Our target was a DUF2383 domain-containing protein, with this sequence: MNEDTRLLLKECDAGTKMAVDTIDQVLPSIHSSDFKNGLKKYRDAHVSFGDKLHALLSDGDEAAGDIGIMAKASARLMTGFRLMLDDSDKKIASMLTDGCNMGIKSIEKYLNQYTKASKEARKTAENIVRLEENMMEDLRPYL

And this was the nanobody we started from: QVQLQESGGGLVQPGGSLRLSCAASGTLLVLAKNGWYRQAPGKERELVASISIADITKYAESVEGRFTISRDNVKNTLYLQMNSLKPEDTAMYYCRDEITLSWGQGTQVTVSS

Predicted starting complex, target first:
Amino acid sequence: MNEDTRLLLKECDAGTKMAVDTIDQVLPSIHSSDFKNGLKKYRDAHVSFGDKLHALLSDGDEAAGDIGIMAKASARLMTGFRLMLDDSDKKIASMLTDGCNMGIKSIEKYLNQYTKASKEARKTAENIVRLEENMMEDLRPYL
Amino acid sequence: QVQLQESGGGLVQPGGSLRLSCAASGTLLVLAKNGWYRQAPGKERELVASISIADITKYAESVEGRFTISRDNVKNTLYLQMNSLKPEDTAMYYCRDEITLSWGQGTQVTVSS
């Protein structure tokens, strides 16, 4: 596979793993059962995209299920304020919305940077952007 | 990506009911935002119902109260229960995966008047 394809896929893989880790860290703090259940489904969707990305990378530099050191550090910093108040669901929804926006911006930047990435890699990245857009839409009631 | 196959269309009398099914398969099985659309002869394709990954549902005004969208996550199948059917519901009905922008082939619903 060409270098642009490999780099785009690795960045997307890191992003989906960070999303899964972030979701896992906030789930115990969510009070609304509907919010919690919906977020679990988004976690599963990110896992599925991670599996697709790993398959496209063929053995990848990172084993399936692994999160890069930088991705882990970033996710923990983003959740550092999840400490409890009566409005914790609102704070979590706000943080997750910010994370979705950051993820979209990053992937679009990679798509512009890795112009020679394969059609399949680029389409996978675009599908992840749509996943993040749908997640922000579903987060709105909890803001 | 995802492949979608509709079924359950047919001919029905006004006031009748139909249940459409849309089976999802493929290399990426995404429990994502899905929708049912319809296209009547000479008209543009329109959204009829949608269900988000978080199970939030939305309906076109023309079908609200009569149609119900649902999903079976175990079977990876999307449904549209259509009750109190009217001649104006006659159309080709399509399911769509809103994440991959994939369409099914469509199933015809005809409500005789």

The site lay on the target's helices, where Tyr42, Phe49 and Leu131 sat among charged residues such as Lys41, Arg130, Glu137 and Asp138. The nanobody's CDR1 loop reached Ser48, Phe49, Asn134 and Glu137, CDR2 covered the area around Lys41 and Asp138, and CDR3 lay against Arg130 and Leu131. I'll number each chain sequentially, without an antibody scheme. Keep in mind that every structure and every change in binding here was computed, and none was measured.

## Variant 1: methionine at 53

We began in CDR2, with methionine in place of Ile53, and predicted affinity decreased sharply. Isoleucine had rested against the target's Lys41 and Tyr42. With methionine, no reliable pose emerged, so I can only suggest that the longer side chain lacked room.

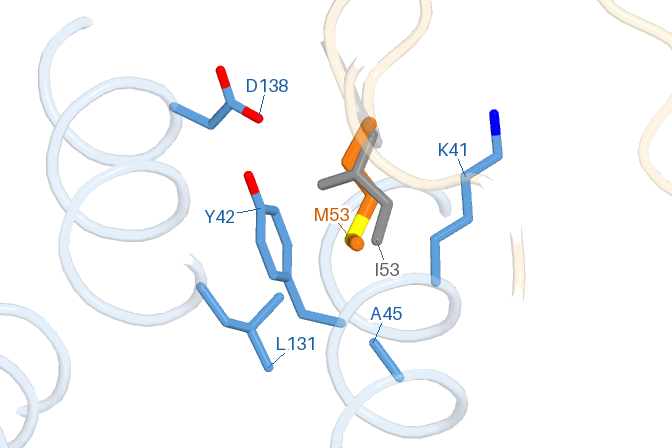
Methionine (orange) in place of Ile53 (gray), with target residues in blue, including Lys41 and Tyr42. Here and below, any dashes link polar atoms that lie close in one sampled model; only those that persist from model to model count as bonds in the text.

## Variant 2: phenylalanine at 53

Next came phenylalanine in place of Ile53, which gave a large predicted loss. Again the nanobody could not be placed with confidence. Both replacements were hydrophobic, so size or shape probably mattered beside the target's Tyr42. The starting design remained the parent sequence.

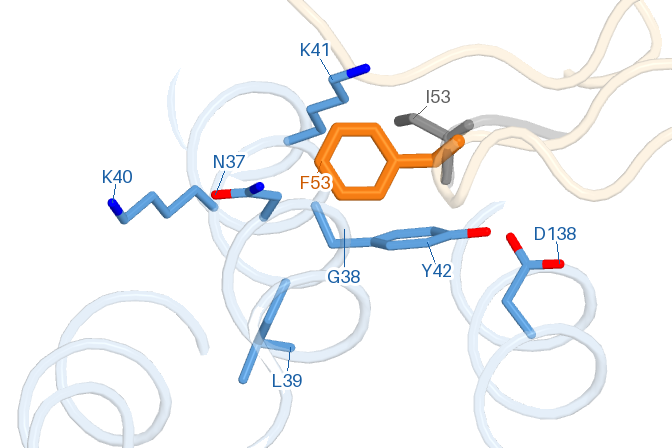
Phenylalanine in place of Ile53, laid onto the earlier pose, near target Gly38, Lys41 and Tyr42.

## Variant 3: aspartate at 28, asparagine at 54

This variant combined aspartate in place of Leu28 with asparagine in place of Ala54, and predicted affinity increased greatly. In CDR1, Leu28 had leaned on the target's Ser48 and Phe49, whereas aspartate found no lasting partner. In CDR2, asparagine kept alanine's contact with target Asp138 and added Gly38. The nanobody also shifted, bringing its Leu31 against target Asp44 and Ala45. This variant alone couldn't tell us which swap helped, and both entered the parent sequence.

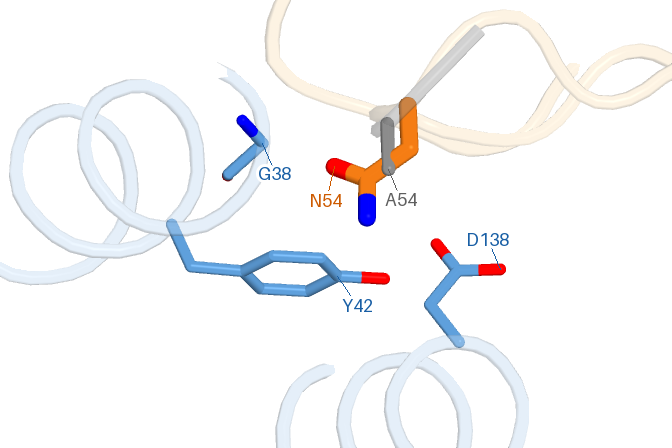
Asparagine in place of Ala54, with target Gly38, Tyr42 and Asp138.

## Variant 4: arginine at 33

With arginine in place of Lys33, in CDR1, predicted affinity decreased. The salt bridge to target Glu137 survived, and packing against target Asn134 became a hydrogen bond. Elsewhere, the binder's Ile53 gained a backbone hydrogen bond to target Lys41, while its Asn54 left target Gly38. Those trades didn't clearly explain the result, and lysine stayed.

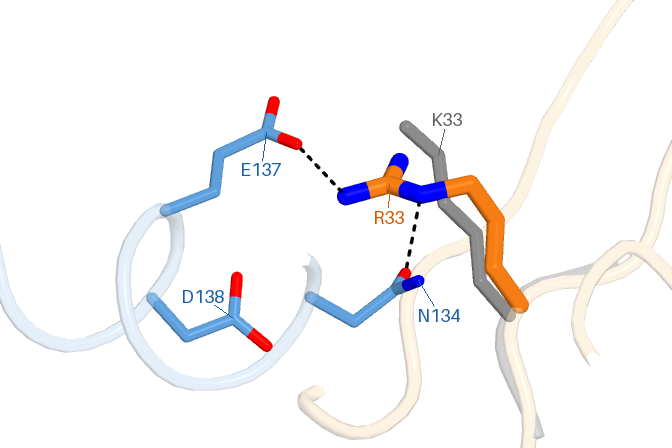
Arginine in place of Lys33, with target Asn134, Glu137 and Asp138.

## Variant 5: valine at 53

Valine in place of Ile53 brought a predicted gain. One carbon smaller, it still touched the target's Lys41 and Tyr42, and its backbone now hydrogen-bonded to that lysine. The binder's Val30 reached the same lysine, and its Asn54 made a backbone hydrogen bond to target Asp138, although its Ile99 lost touch with target Asn134. Taken with the two bulkier swaps, this suggested that a compact side chain let the loop settle more comfortably. Valine was carried forward.

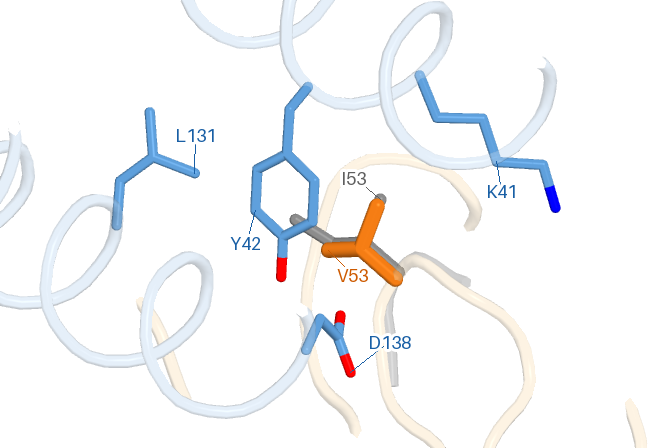
Valine in place of Ile53, with target Lys41, Tyr42, Leu131 and Asp138.

## Variant 6: phenylalanine at 31

Back in CDR1, phenylalanine in place of Leu31 produced a large predicted loss. Leucine had lain across the target's Lys41, Asp44 and Ala45, and the ring traded Lys41 for Ser48. That lysine also lost its contact with binder Val30 and its hydrogen bond with binder Val53. Perhaps a rigid ring sat poorly on this rather polar stretch of helix. The swap was dropped.

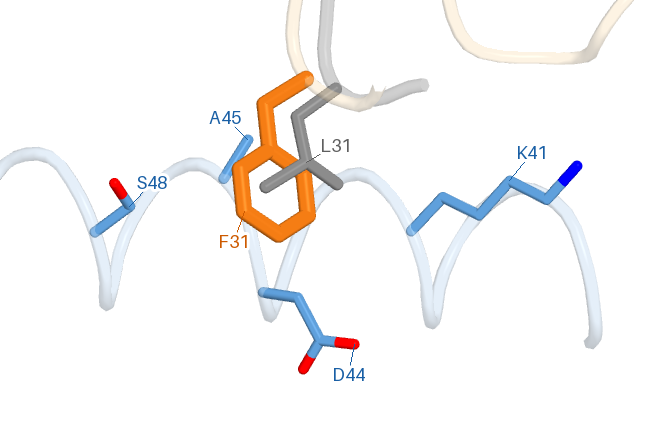
Phenylalanine in place of Leu31, with target Lys41, Asp44, Ala45 and Ser48.

## Variant 7: alanine at 54

Alanine in place of Asn54 restored the original residue, and predicted affinity increased. Alanine gave up target Gly38 but kept both the packing and the backbone hydrogen bond with Asp138, which the binder's Ile56 now touched too. Several contacts with target Lys41 disappeared, so the contacts offered no simple explanation.

Alanine joined the parent sequence. Think back to the double swap: its benefit now seemed more likely to have come from position 28, though position 53 had changed in between.

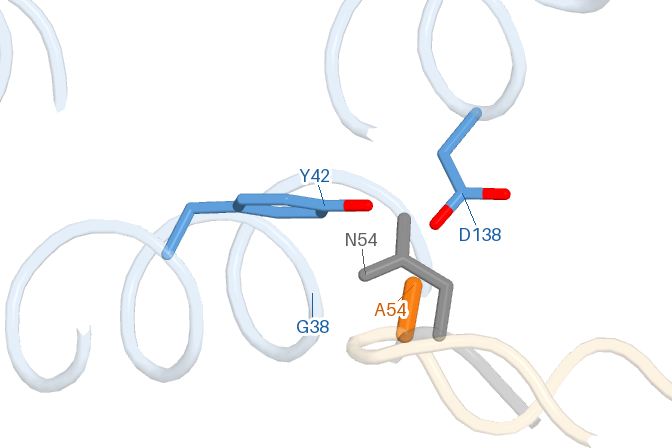
Alanine in place of Asn54, with target Gly38, Tyr42 and Asp138.

## Variant 8: aspartate at 31

A predicted gain followed from aspartate in place of Leu31. Where leucine had touched the target's Asp44 and Ala45, aspartate kept Ala45 and hydrogen-bonded to Ser48. The binder's Ala54 also came against target Tyr42. A carboxylate is a good partner for a serine hydroxyl, which may be why it suited a spot where phenylalanine had not. This became the parent sequence.

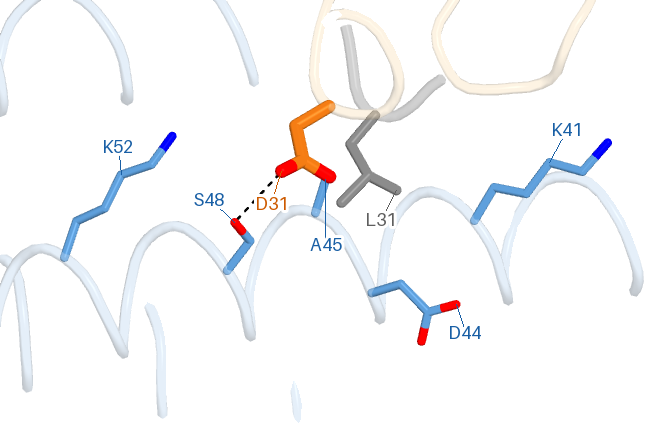
Aspartate in place of Leu31, near target Asp44, Ala45 and Ser48.

## Variant 9: glutamine at 28

Glutamine in place of Asp28 left predicted affinity essentially unchanged. Aspartate had only grazed the target's Lys52, and glutamine held no consistent contact. So the negative charge seemed dispensable, and the earlier benefit may have lain in removing leucine. The parent sequence kept aspartate.

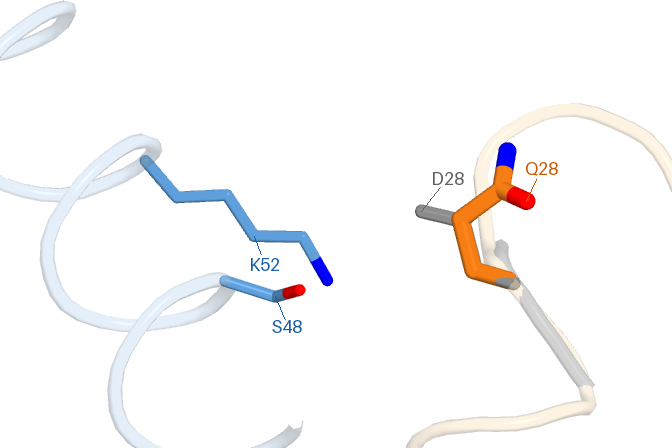
Glutamine in place of Asp28, with target Ser48 and Lys52.

## Variant 10: lysine at 56

With lysine in place of Ile56, in CDR2, predicted affinity decreased steeply. Isoleucine had rested on target Asp138, and you might have expected lysine to form a salt bridge there. Instead it found no stable partner, the pose moved, and the binder's Ala54 came away from target Tyr42. Isoleucine, which may have helped seat the loop, was retained.

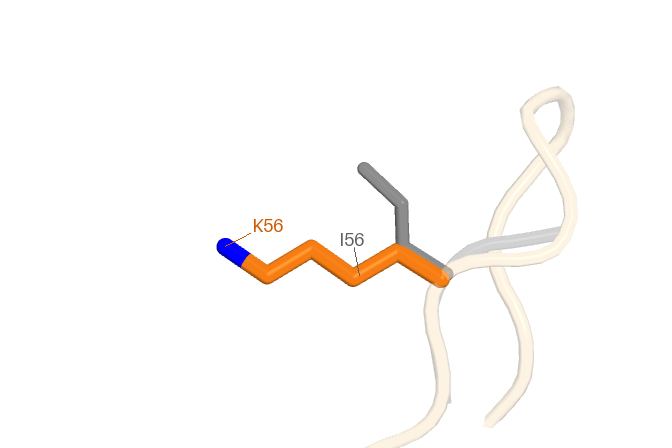
Lysine in place of Ile56, with the old binder laid onto the new pose and no target residue near enough to draw.

## Variant 11: tryptophan at 54

Tryptophan in place of Ala54 caused a large predicted loss. Alanine had by now settled against the target's Gly38 and Tyr42. Tryptophan touched those, plus Phe35, Asp138, Leu139 and Tyr142, and hydrogen-bonded to the backbone of Asp34. Notice how little all that contact bought. The binder's Ile56 lost its hold on target Asp138, hinting that the big ring disturbed the loop. Alanine stayed.

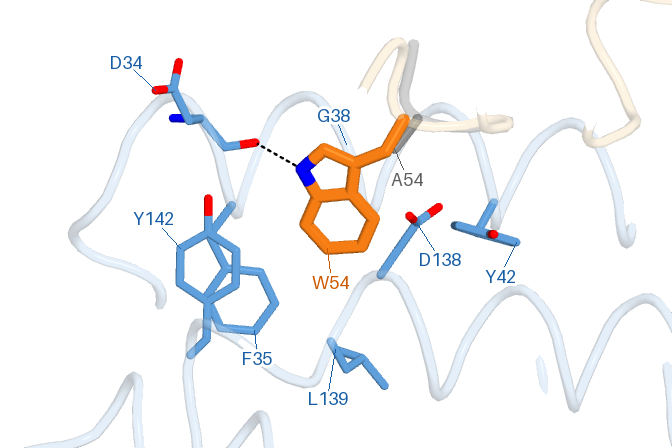
Tryptophan in place of Ala54, among target residues including Asp34, Phe35, Gly38, Tyr42 and Asp138.

## Variant 12: lysine at 52

Then came lysine in place of Ser52, also in CDR2, and predicted affinity decreased greatly. Serine had hydrogen-bonded to target Asp138, whereas the variant yielded no trustworthy pose and was set aside. My reading is that a small hydroxyl fitted where a long side chain could not, even one of complementary charge.

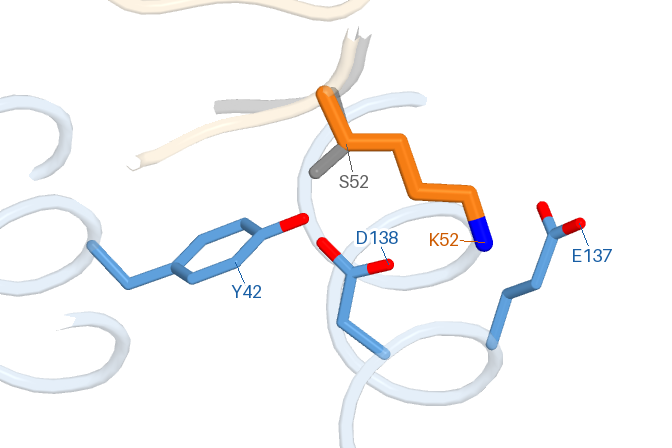
Lysine in place of Ser52, laid onto the earlier pose, with target Tyr42, Glu137 and Asp138.

## Variant 13: leucine at 98

Over in CDR3, leucine in place of Glu98 made no real difference to predicted affinity. Glutamate had just brushed the target's Arg130, and leucine made only glancing contact with Arg130 and Asn134. This side chain was probably too peripheral for the change to matter, and the parent sequence stood.

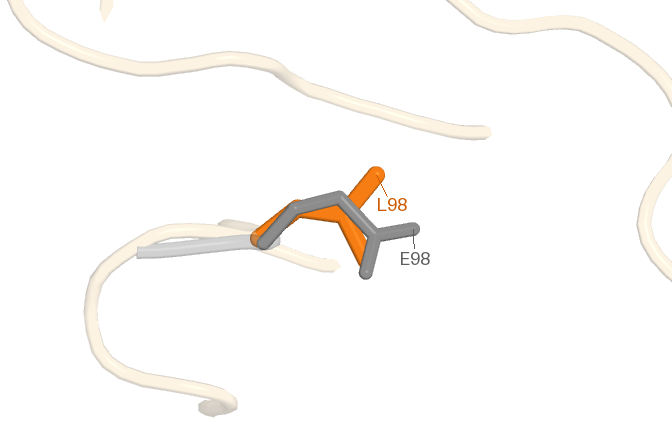
Leucine in place of Glu98, with no target residue close enough to draw.

## Variant 14: tryptophan at 99

Next door, tryptophan in place of Ile99 led to a heavy predicted loss. Isoleucine had nestled against the target's Asn127, Arg130 and Leu131, with a backbone hydrogen bond to Arg130. Tryptophan lay on Phe49 and Asn127, and its backbone bonded to target Lys123 instead. The ring apparently pulled this position out of its seat, and a new hydrogen bond from binder Glu98 to target Asn134 didn't compensate. Isoleucine was kept.

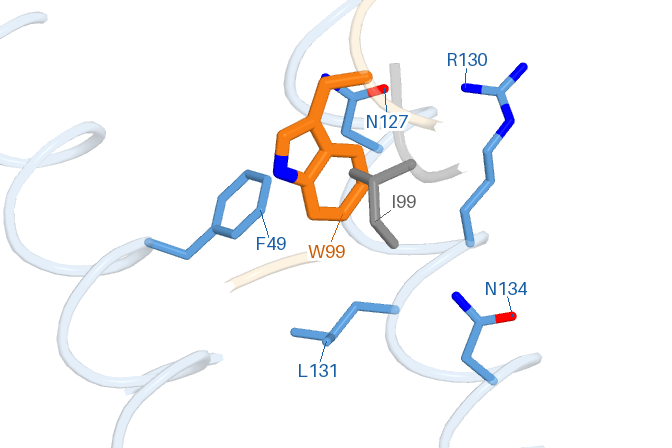
Tryptophan in place of Ile99, near target Phe49, Asn127, Arg130 and Leu131.

## Variant 15: valines at 54 and 99

Valine in place of Ala54, together with valine in place of Ile99, decreased predicted affinity sharply. Val54 added target Asp138 to alanine's contacts. Val99 kept the backbone bond to target Arg130, but traded packing against Arg130 and Leu131 for Phe49. The binder's Thr100 gained a backbone bond to target Lys123, while its Lys33, Asp55 and Ile56 all lost packing contacts. Either swap, or both, could have been responsible, and neither was kept.

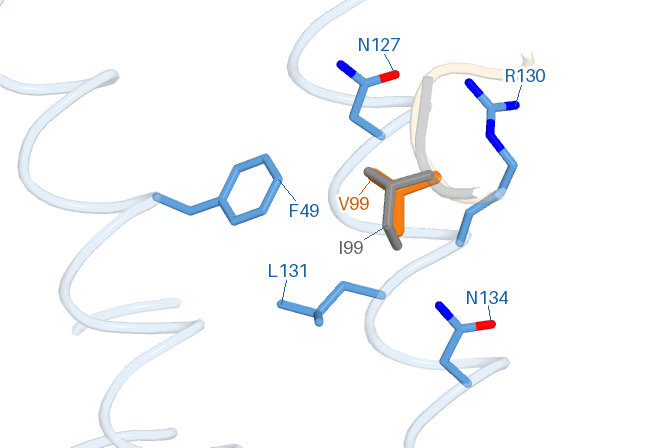
Valine in place of Ile99, with target Phe49, Asn127, Arg130, Leu131 and Asn134.

## The design and its lessons

The best design was variant 8, with aspartate in place of both Leu28 and Leu31, and valine in place of Ile53. It showed a large predicted gain over the start, with a confidently modelled interface.

Its sequence was: QVQLQESGGGLVQPGGSLRLSCAASGTDLVDAKNGWYRQAPGKERELVASISVADITKYAESVEGRFTISRDNVKNTLYLQMNSLKPEDTAMYYCRDEITLSWGQGTQVTVSS

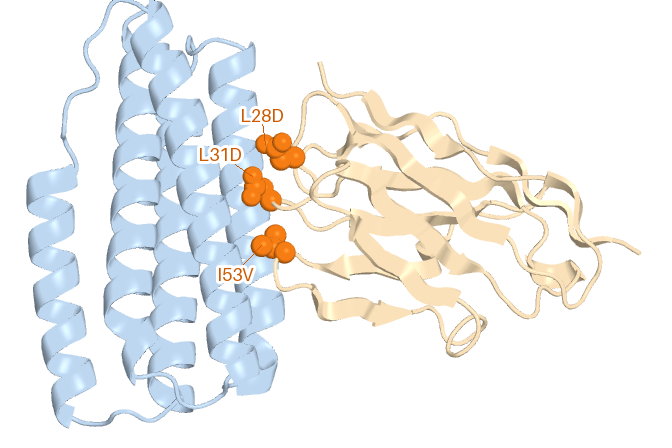
The whole final complex, with the target pale blue, the binder pale orange and the side chains that differ from the start as orange spheres.

So what did this target want? The predictions favored a compact CDR2: serine at 52 to hydrogen-bond with target Asp138, valine at 53 and alanine at 54 against the helix bearing Gly38, Lys41 and Tyr42, and isoleucine at 56 for packing. In CDR3 they favored isoleucine at 99, seated on target Arg130 and Leu131. In CDR1 they preferred aspartate at 31, facing target Ser48, and a polar residue at 28.

Salt bridges completed the modelled interface, from binder Lys33 and Lys58 to target Glu137 and from binder Asp55 to target Lys41, though of these only position 33 was varied, and lysine beat arginine there. What the predictions disfavored was extra bulk at 31, 53, 54 or 99, and lysine at 52 or 56, however inviting the target's nearby Asp138 looked.